Scientist: The target is ThiS, a bacterial sulfur carrier protein in thiamine biosynthesis.

Its sequence is: MARVVVAPALSRRLPGQGDDRELALDLPGDTVADVLGALFARHPPLRGYVLDEQGAPRRHIALFIDGDALQPKNELSRPVSPGAEIYVMQALSGG

The starting design, a 69-residue minibinder, is: SEKELEKMSKKELEKEIERLLEELREKGKGYDPKDVEQLIKELKDFLKKRAKTKKPKEKFIMVIIEFIN

Backbone model:
Amino acid sequence: MARVVVAPALSRRLPGQGDDRELALDLPGDTVADVLGALFARHPPLRGYVLDEQGAPRRHIALFIDGDALQPKNELSRPVSPGAEIYVMQALSGG
Amino acid sequence: SEKELEKMSKKELEKEIERLLEELREKGKGYDPKDVEQLIKELKDFLKKRAKTKKPKEKFIMVIIEFIN
Repeated sequence: MARVVVAPALSRRLPGQGDDRELALDLPGDTVADVLGALFARHPPLRGYVLDEQGAPRRHIALFIDGDALQPKNELSRPVSPGAEIYVMQALSGG
Repeated sequence: SEKELEKMSKKELEKEIERLLEELREKGKGYDPKDVEQLIKELKDFLKKRAKTKKPKEKFIMVIIEFIN
């Protein structure tokens, strides 16, 4: 199980989420892509907020694994260790 | 650059992060101020809680630079 944390600026875009609260879930998956897929199953609007139509992270999305930025950002096949934390944050986006 | 960041101490990296956050605030004047301040708060909180050692700080700087551009 990995812990996924969605930063407040991104999580507040979901229905029923508090304005200043991060969204945190424990989710299954062997890779970043697997864990994100589980996240999107729980919160479908996040898929379009985080990924483009090609399945790559949008320009203004950053991903971190245990505090370490995922670079290159599109390396979603990267393995995730048990107990890892994936942090998802959104920068300033076009309007 | 990444090679210059590798030579910096943890304290120097933290100072560079603060400088870049101010640059981000300046760049963000064309956006809703609430959104800019929220992002700055999230980046500072991330630095405090999650990017504690040197290599994560180096990568964090590269992320902030991308947000500015």

What is the site like?

Colleague: It spans strands bearing the target's Phe64, Tyr87 and Met89, a helical stretch with Pro8, Ala9 and Arg12, and the tail around Leu92. The binder meets it mainly through helices 3 and 4. All structures and outcomes here are computed, not measured.

Scientist: The first design changes the binder's leucine 39 to aspartate and leucine 43 to isoleucine. Is that enhancing, neutral or detrimental?

Colleague: Strongly detrimental, by prediction. In helix 3, Leu39 originally rests against the target's Ala91 and Leu92, and Leu43 against its Met89. The variant cannot be placed reliably, and neither substitution can be blamed separately. The starting design remains the incumbent, our best so far.

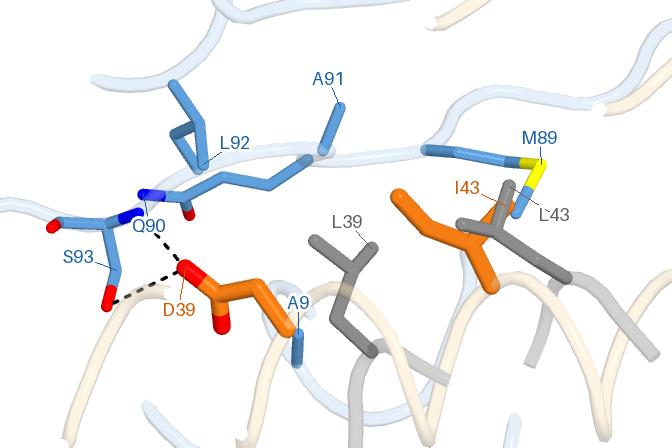
Leucine 39 to aspartate and leucine 43 to isoleucine near the target's Met89, Ala91 and Leu92, with old side chains gray, new ones orange and target residues blue. In every panel, a dashed line is a polar contact in that particular model; only those that persist from model to model count as bonds in the text.

Scientist: Is lysine 59 to tyrosine harmful or helpful to the complex?

Colleague: Harmful, as modelled. Lys59 in helix 4 forms a salt bridge with the target's Asp68 and contacts its Ala69 and Gln71. Tyrosine lies against the target's Ala62 and Phe64 instead, while the binder's Phe46 and Phe67 lose the target's Met89. The ring probably cannot repay the lost charge pair and disturbed packing.

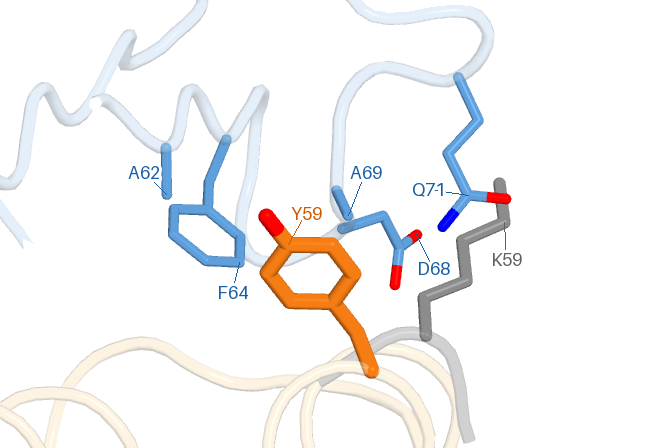
Lysine 59 to tyrosine, with the target's Ala62, Phe64 and Asp68.

Scientist: Does leucine 43 to arginine improve binding?

Colleague: No, a large regression is predicted. Leucine touches the target's Met89, whereas arginine leaves no dependable arrangement of the complex. A long, charged side chain presumably suits that nonpolar neighbour poorly.

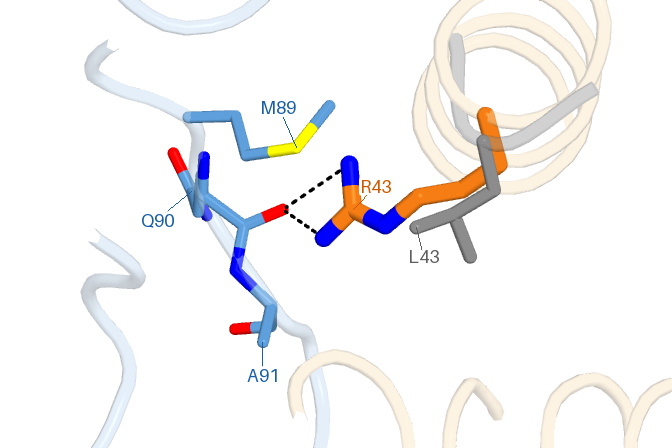
Leucine 43 to arginine, beside the target's Met89, Gln90 and Ala91.

Scientist: Can glutamate 42 to aspartate be regarded as beneficial?

Colleague: No, it is computed to be detrimental. From helix 3, both acids hydrogen-bond to the backbone of the target's Ala9. The shorter one shifts its packing from the target's Pro8 and Ala9 to Ala7 and Pro8. Such modest changes do not clearly explain the decline.

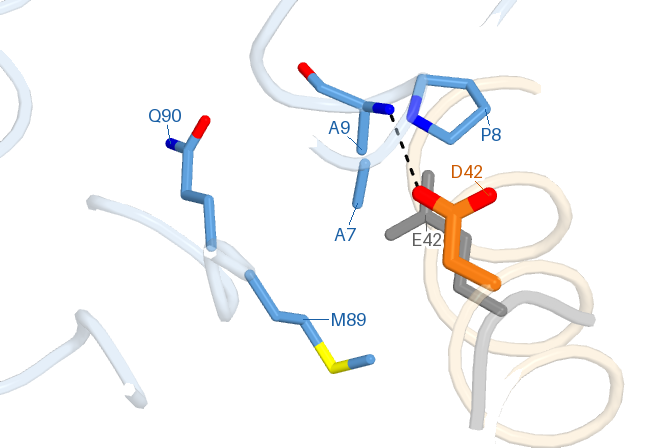
Glutamate 42 to aspartate, by the target's Ala7, Pro8 and Ala9.

Scientist: After phenylalanine 60 to leucine, does the binder attach better than before?

Colleague: Yes, it is predicted to attach better, and this design becomes the incumbent. Either side chain in helix 4 meets the target's Phe64, so that contact needs no ring. The binder's Lys59 actually loses its salt bridge to the target's Asp68, leaving the gain unexplained by the contacts.

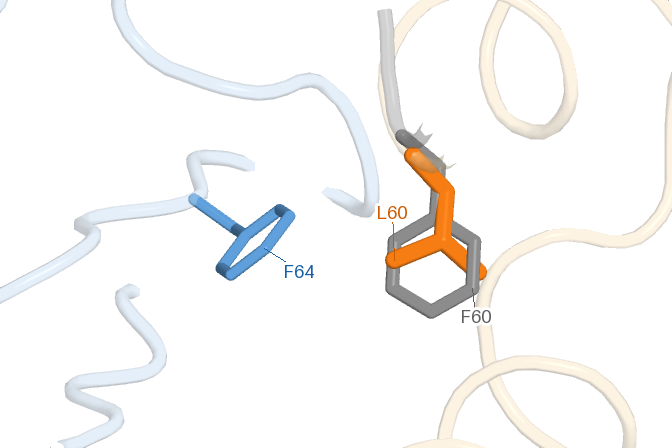
Phenylalanine 60 to leucine, next to the target's Phe64.

Scientist: How would you classify aspartate 35 to tryptophan: enhancing, neutral or detrimental?

Colleague: Severely detrimental in the prediction. Asp35 in helix 3 makes a salt bridge with the target's Arg12. Tryptophan still lies against that arginine, but bulk apparently cannot replace an opposite charge.

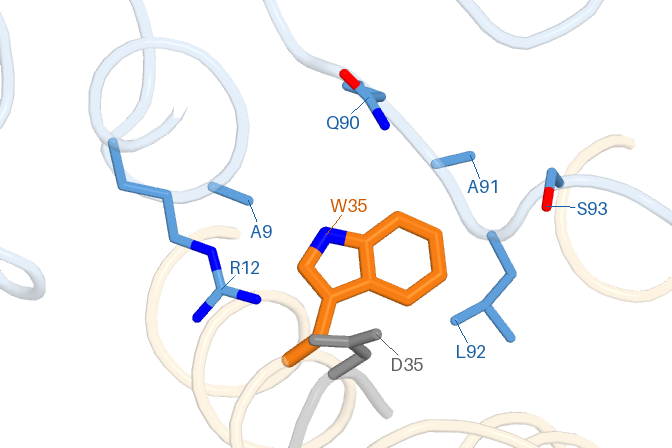
Aspartate 35 to tryptophan, with the target's Ala9, Arg12 and Leu92.

Scientist: Does valine 63 to threonine help or harm the complex?

Colleague: It is expected to harm it greatly. Val63 in helix 4 sits against the target's Phe64, which threonine only grazes. The binder's Gln38 and Phe67 also lose the target's Ala9 and Met89, respectively. Threonine has nearly valine's shape, so the likely problem is a hydroxyl replacing a methyl in a hydrophobic contact.

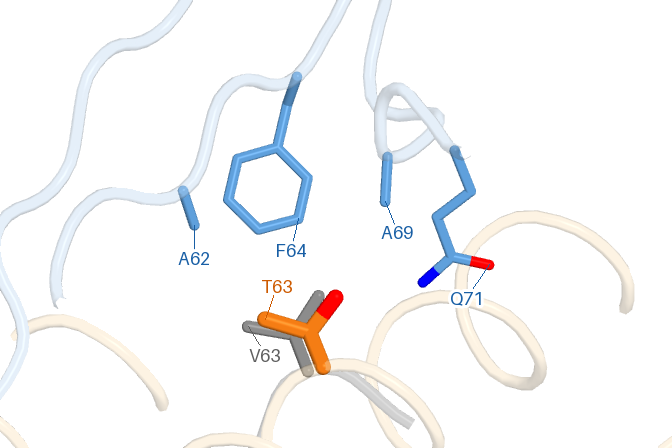
Valine 63 to threonine, near the target's Ala62, Phe64, Ala69 and Gln71.

Scientist: Is aspartate 35 to arginine an improvement?

Colleague: No, a predicted regression. The salt bridge to the target's Arg12 disappears, and the new arginine merely brushes the target's Ala9 and tail. As with tryptophan, losing the negative charge seems costly.

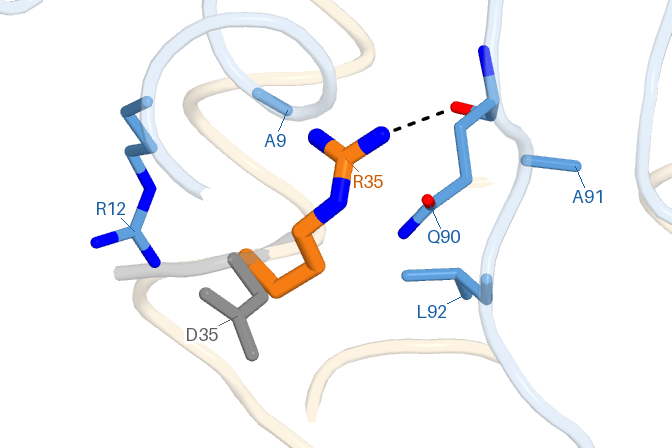
Aspartate 35 to arginine, with the target's Ala9, Arg12 and Gln90 to Leu92.

Scientist: Is aspartate 35 to asparagine, together with arginine 50 to glutamate, beneficial for engaging the target?

Colleague: No, the pair is modelled as very detrimental, with no trustworthy placement. In the incumbent, Arg50 in helix 3 forms salt bridges with the target's Glu22 and Glu85 and leans on its Tyr87. Glutamate would face like charges there, while asparagine removes the charge that pairs with the target's Arg12. Either or both could be responsible.

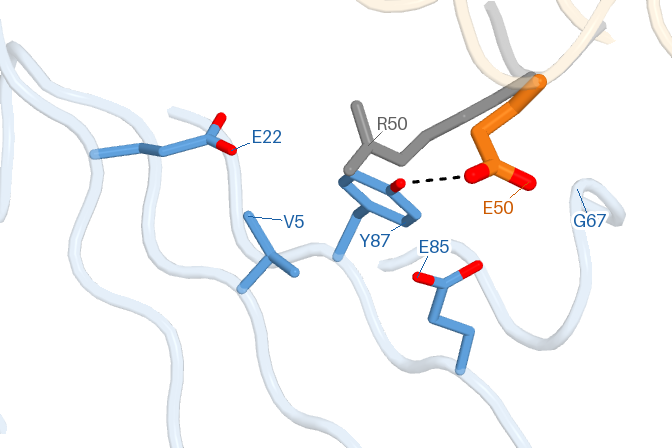
Arginine 50 to glutamate, near the target's Glu22, Glu85 and Tyr87.

Scientist: Could you say whether the binder attaches better after glycine 28 to arginine and tyrosine 31 to glycine?

Colleague: It is predicted to attach far less well. Gly28 in helix 2 scarcely reaches the target's Leu92, while the binder's loop residue Tyr31 covers that leucine and the adjoining Ser93. The variant's position is uncertain. Removing the ring may uncover the tail, or arginine may crowd it, but the effects cannot be separated.

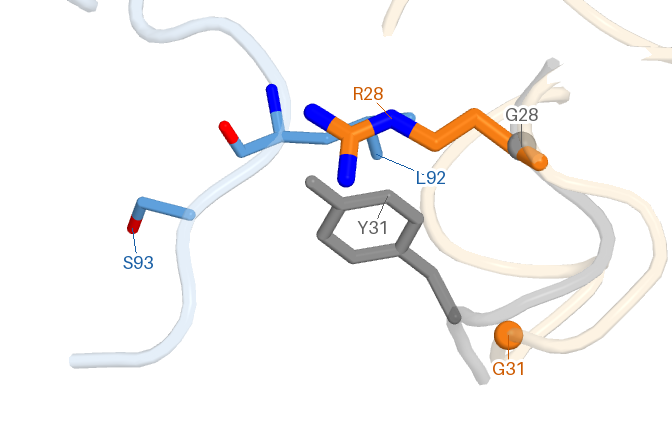
Glycine 28 to arginine and tyrosine 31 to glycine, overlaid on the earlier design's pose beside the target's Leu92 and Ser93.

Scientist: Is proline 56 to glutamine enhancing, neutral or detrimental for affinity?

Colleague: Greatly enhancing, by prediction, so Gln56 joins Leu60 in the incumbent. Proline, in helix 4, hardly meets the target's Gly67 and Asp68. Glutamine settles against both and hydrogen-bonds to the backbone of the target's Asp66. Its reach and its amide, which can donate a hydrogen bond as proline cannot, plausibly explain the gain.

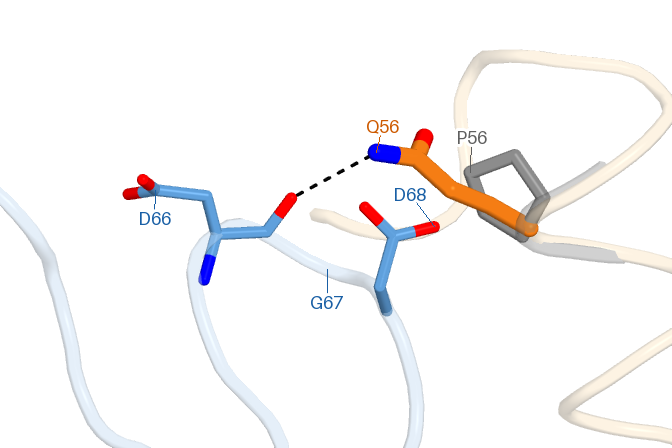
Proline 56 to glutamine, with the target's Asp66, Gly67 and Asp68.

Scientist: Is leucine 39 to aspartate, by itself, harmful or helpful?

Colleague: Neither; it is computed as roughly neutral, and the incumbent stays. Leucine here contacts the target's Met89, Ala91 and Leu92. Aspartate keeps Ala91 and hydrogen-bonds to the Leu92 backbone, perhaps an even trade. This casts suspicion on the first design's isoleucine, although the binder has since changed elsewhere.

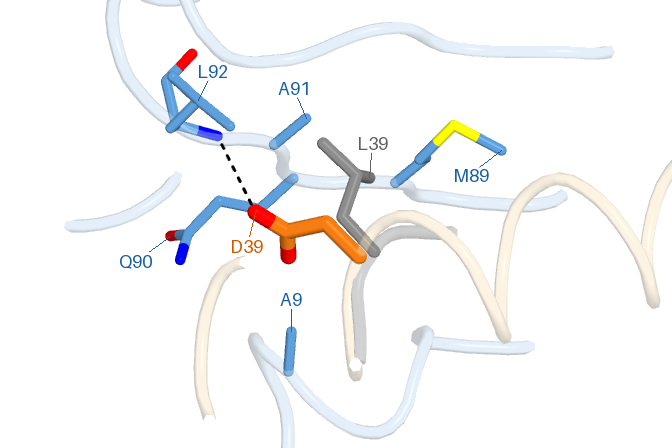
Leucine 39 to aspartate, beside the target's Met89, Ala91 and Leu92.

Scientist: Does valine 36 to phenylalanine represent an improvement?

Colleague: No, a large regression in predicted binding. Both residues reach the target's Leu92 from helix 3, so the contacts give no clear reason. The ring may simply be too bulky.

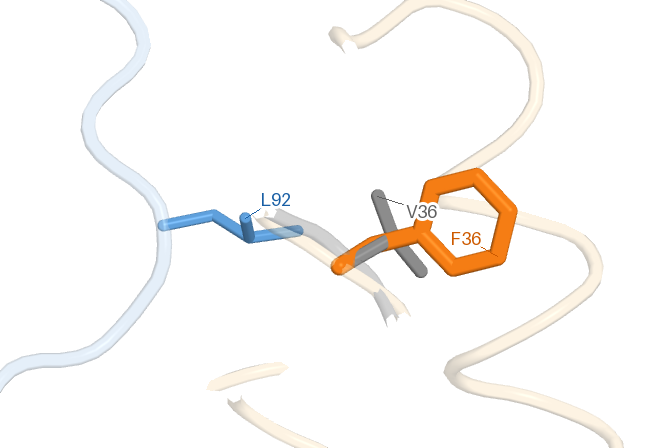
Valine 36 to phenylalanine, next to the target's Leu92.

Scientist: Can leucine 39 to aspartate plus glutamate 42 to aspartate be considered beneficial?

Colleague: Yes, it is modelled as beneficial, and both enter the incumbent. Asp39 again trades some packing for a hydrogen bond to the target's Leu92 backbone, and Asp42 retains the bond to its Ala9 backbone. The binder's Leu24 and Lys27 now meet Leu92 in place of Val36, and its Gln38 gains the target's Arg12. Separately the substitutions are neutral and unfavorable, so they may cooperate, though Asp42 alone appears only on the starting background.

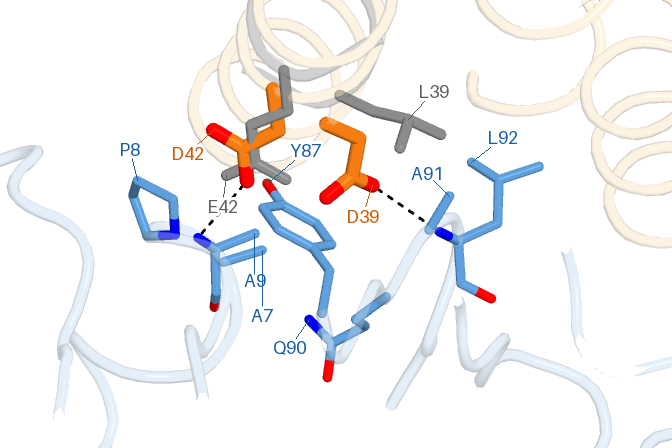
Leucine 39 and glutamate 42 each changed to aspartate, with the target's Pro8, Ala9, Ala91 and Leu92.

Scientist: With glutamate 66 to glutamine, does the binder attach better?

Colleague: No, about as before in the prediction, so glutamate stays. Glu66 in helix 4 has a backbone hydrogen bond with the target's Arg59, whereas glutamine only skims the target's Arg59 and Lys73. That bond and the charge apparently contribute little.

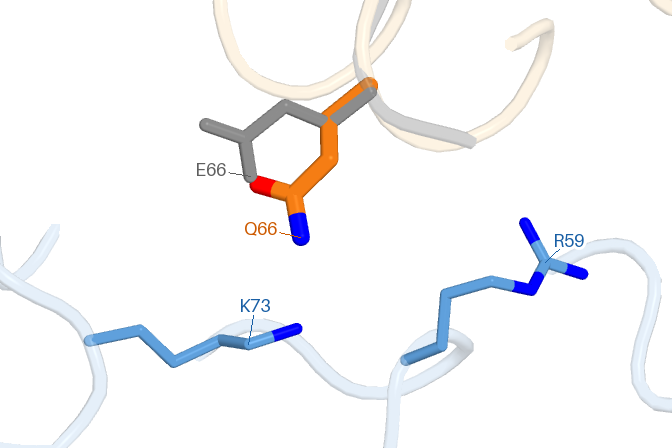
Glutamate 66 to glutamine, near the target's Arg59 and Lys73.

Scientist: Would you call leucine 24 to tyrosine enhancing, neutral or detrimental?

Colleague: Detrimental, as computed. Leu24 in helix 2 touches the target's Leu92. Tyrosine adds contact with the target's Ala91 and a hydrogen bond to the Leu92 backbone, but the binder's Lys27 loses Leu92. Displacing a neighbour may outweigh the additions.

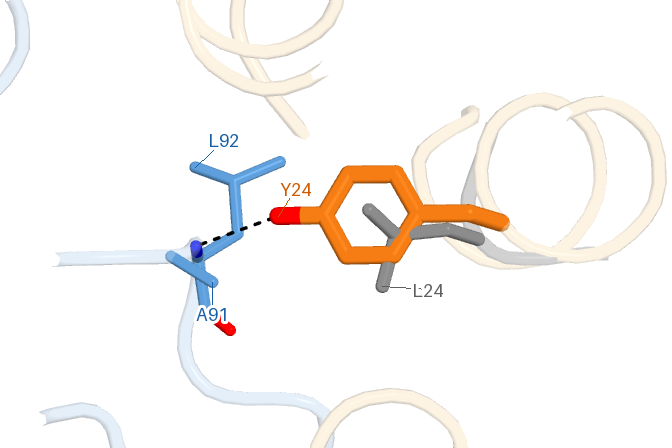
Leucine 24 to tyrosine, beside the target's Ala91 and Leu92.

Scientist: Which design is best overall?

Colleague: The one carrying phenylalanine 60 to leucine, proline 56 to glutamine, leucine 39 to aspartate and glutamate 42 to aspartate. It is predicted to be far better than the start, with a confidently modelled interface.

Its sequence is: SEKELEKMSKKELEKEIERLLEELREKGKGYDPKDVEQDIKDLKDFLKKRAKTKKQKEKLIMVIIEFIN

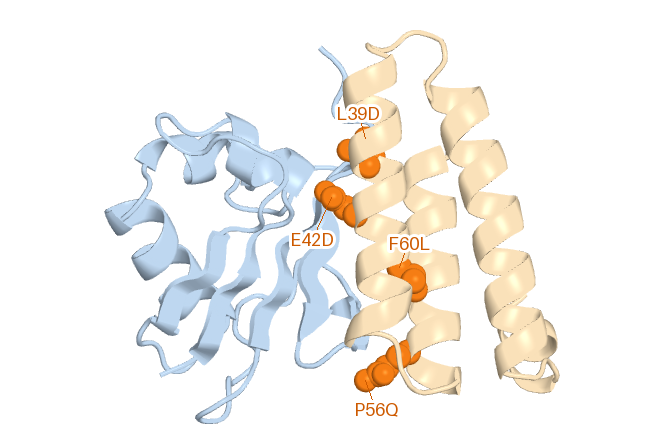
The whole final complex, with the target pale blue, the binder pale orange and side chains that differ from the start as orange spheres.

Scientist: What does this target want from a binder?

Colleague: The predictions favor a nonpolar centre, with the binder's Leu43, Phe46, Leu60, Val63 and Phe67 covering the strands around the target's Phe64 and Met89. Around it they favor complementary charges: Asp35 facing the target's Arg12, and probably Arg50 facing its Glu22 and Glu85. They also favor polar side chains that reach the target's backbone, notably Gln56 to its Asp66, and Asp39 and Asp42 together to its Leu92 and Ala9.

On the binder, they argue against arginine at 43, threonine at 63, giving up the acid at 35, and aromatic replacements at 24, 36 or 59, even where a ring makes new contacts.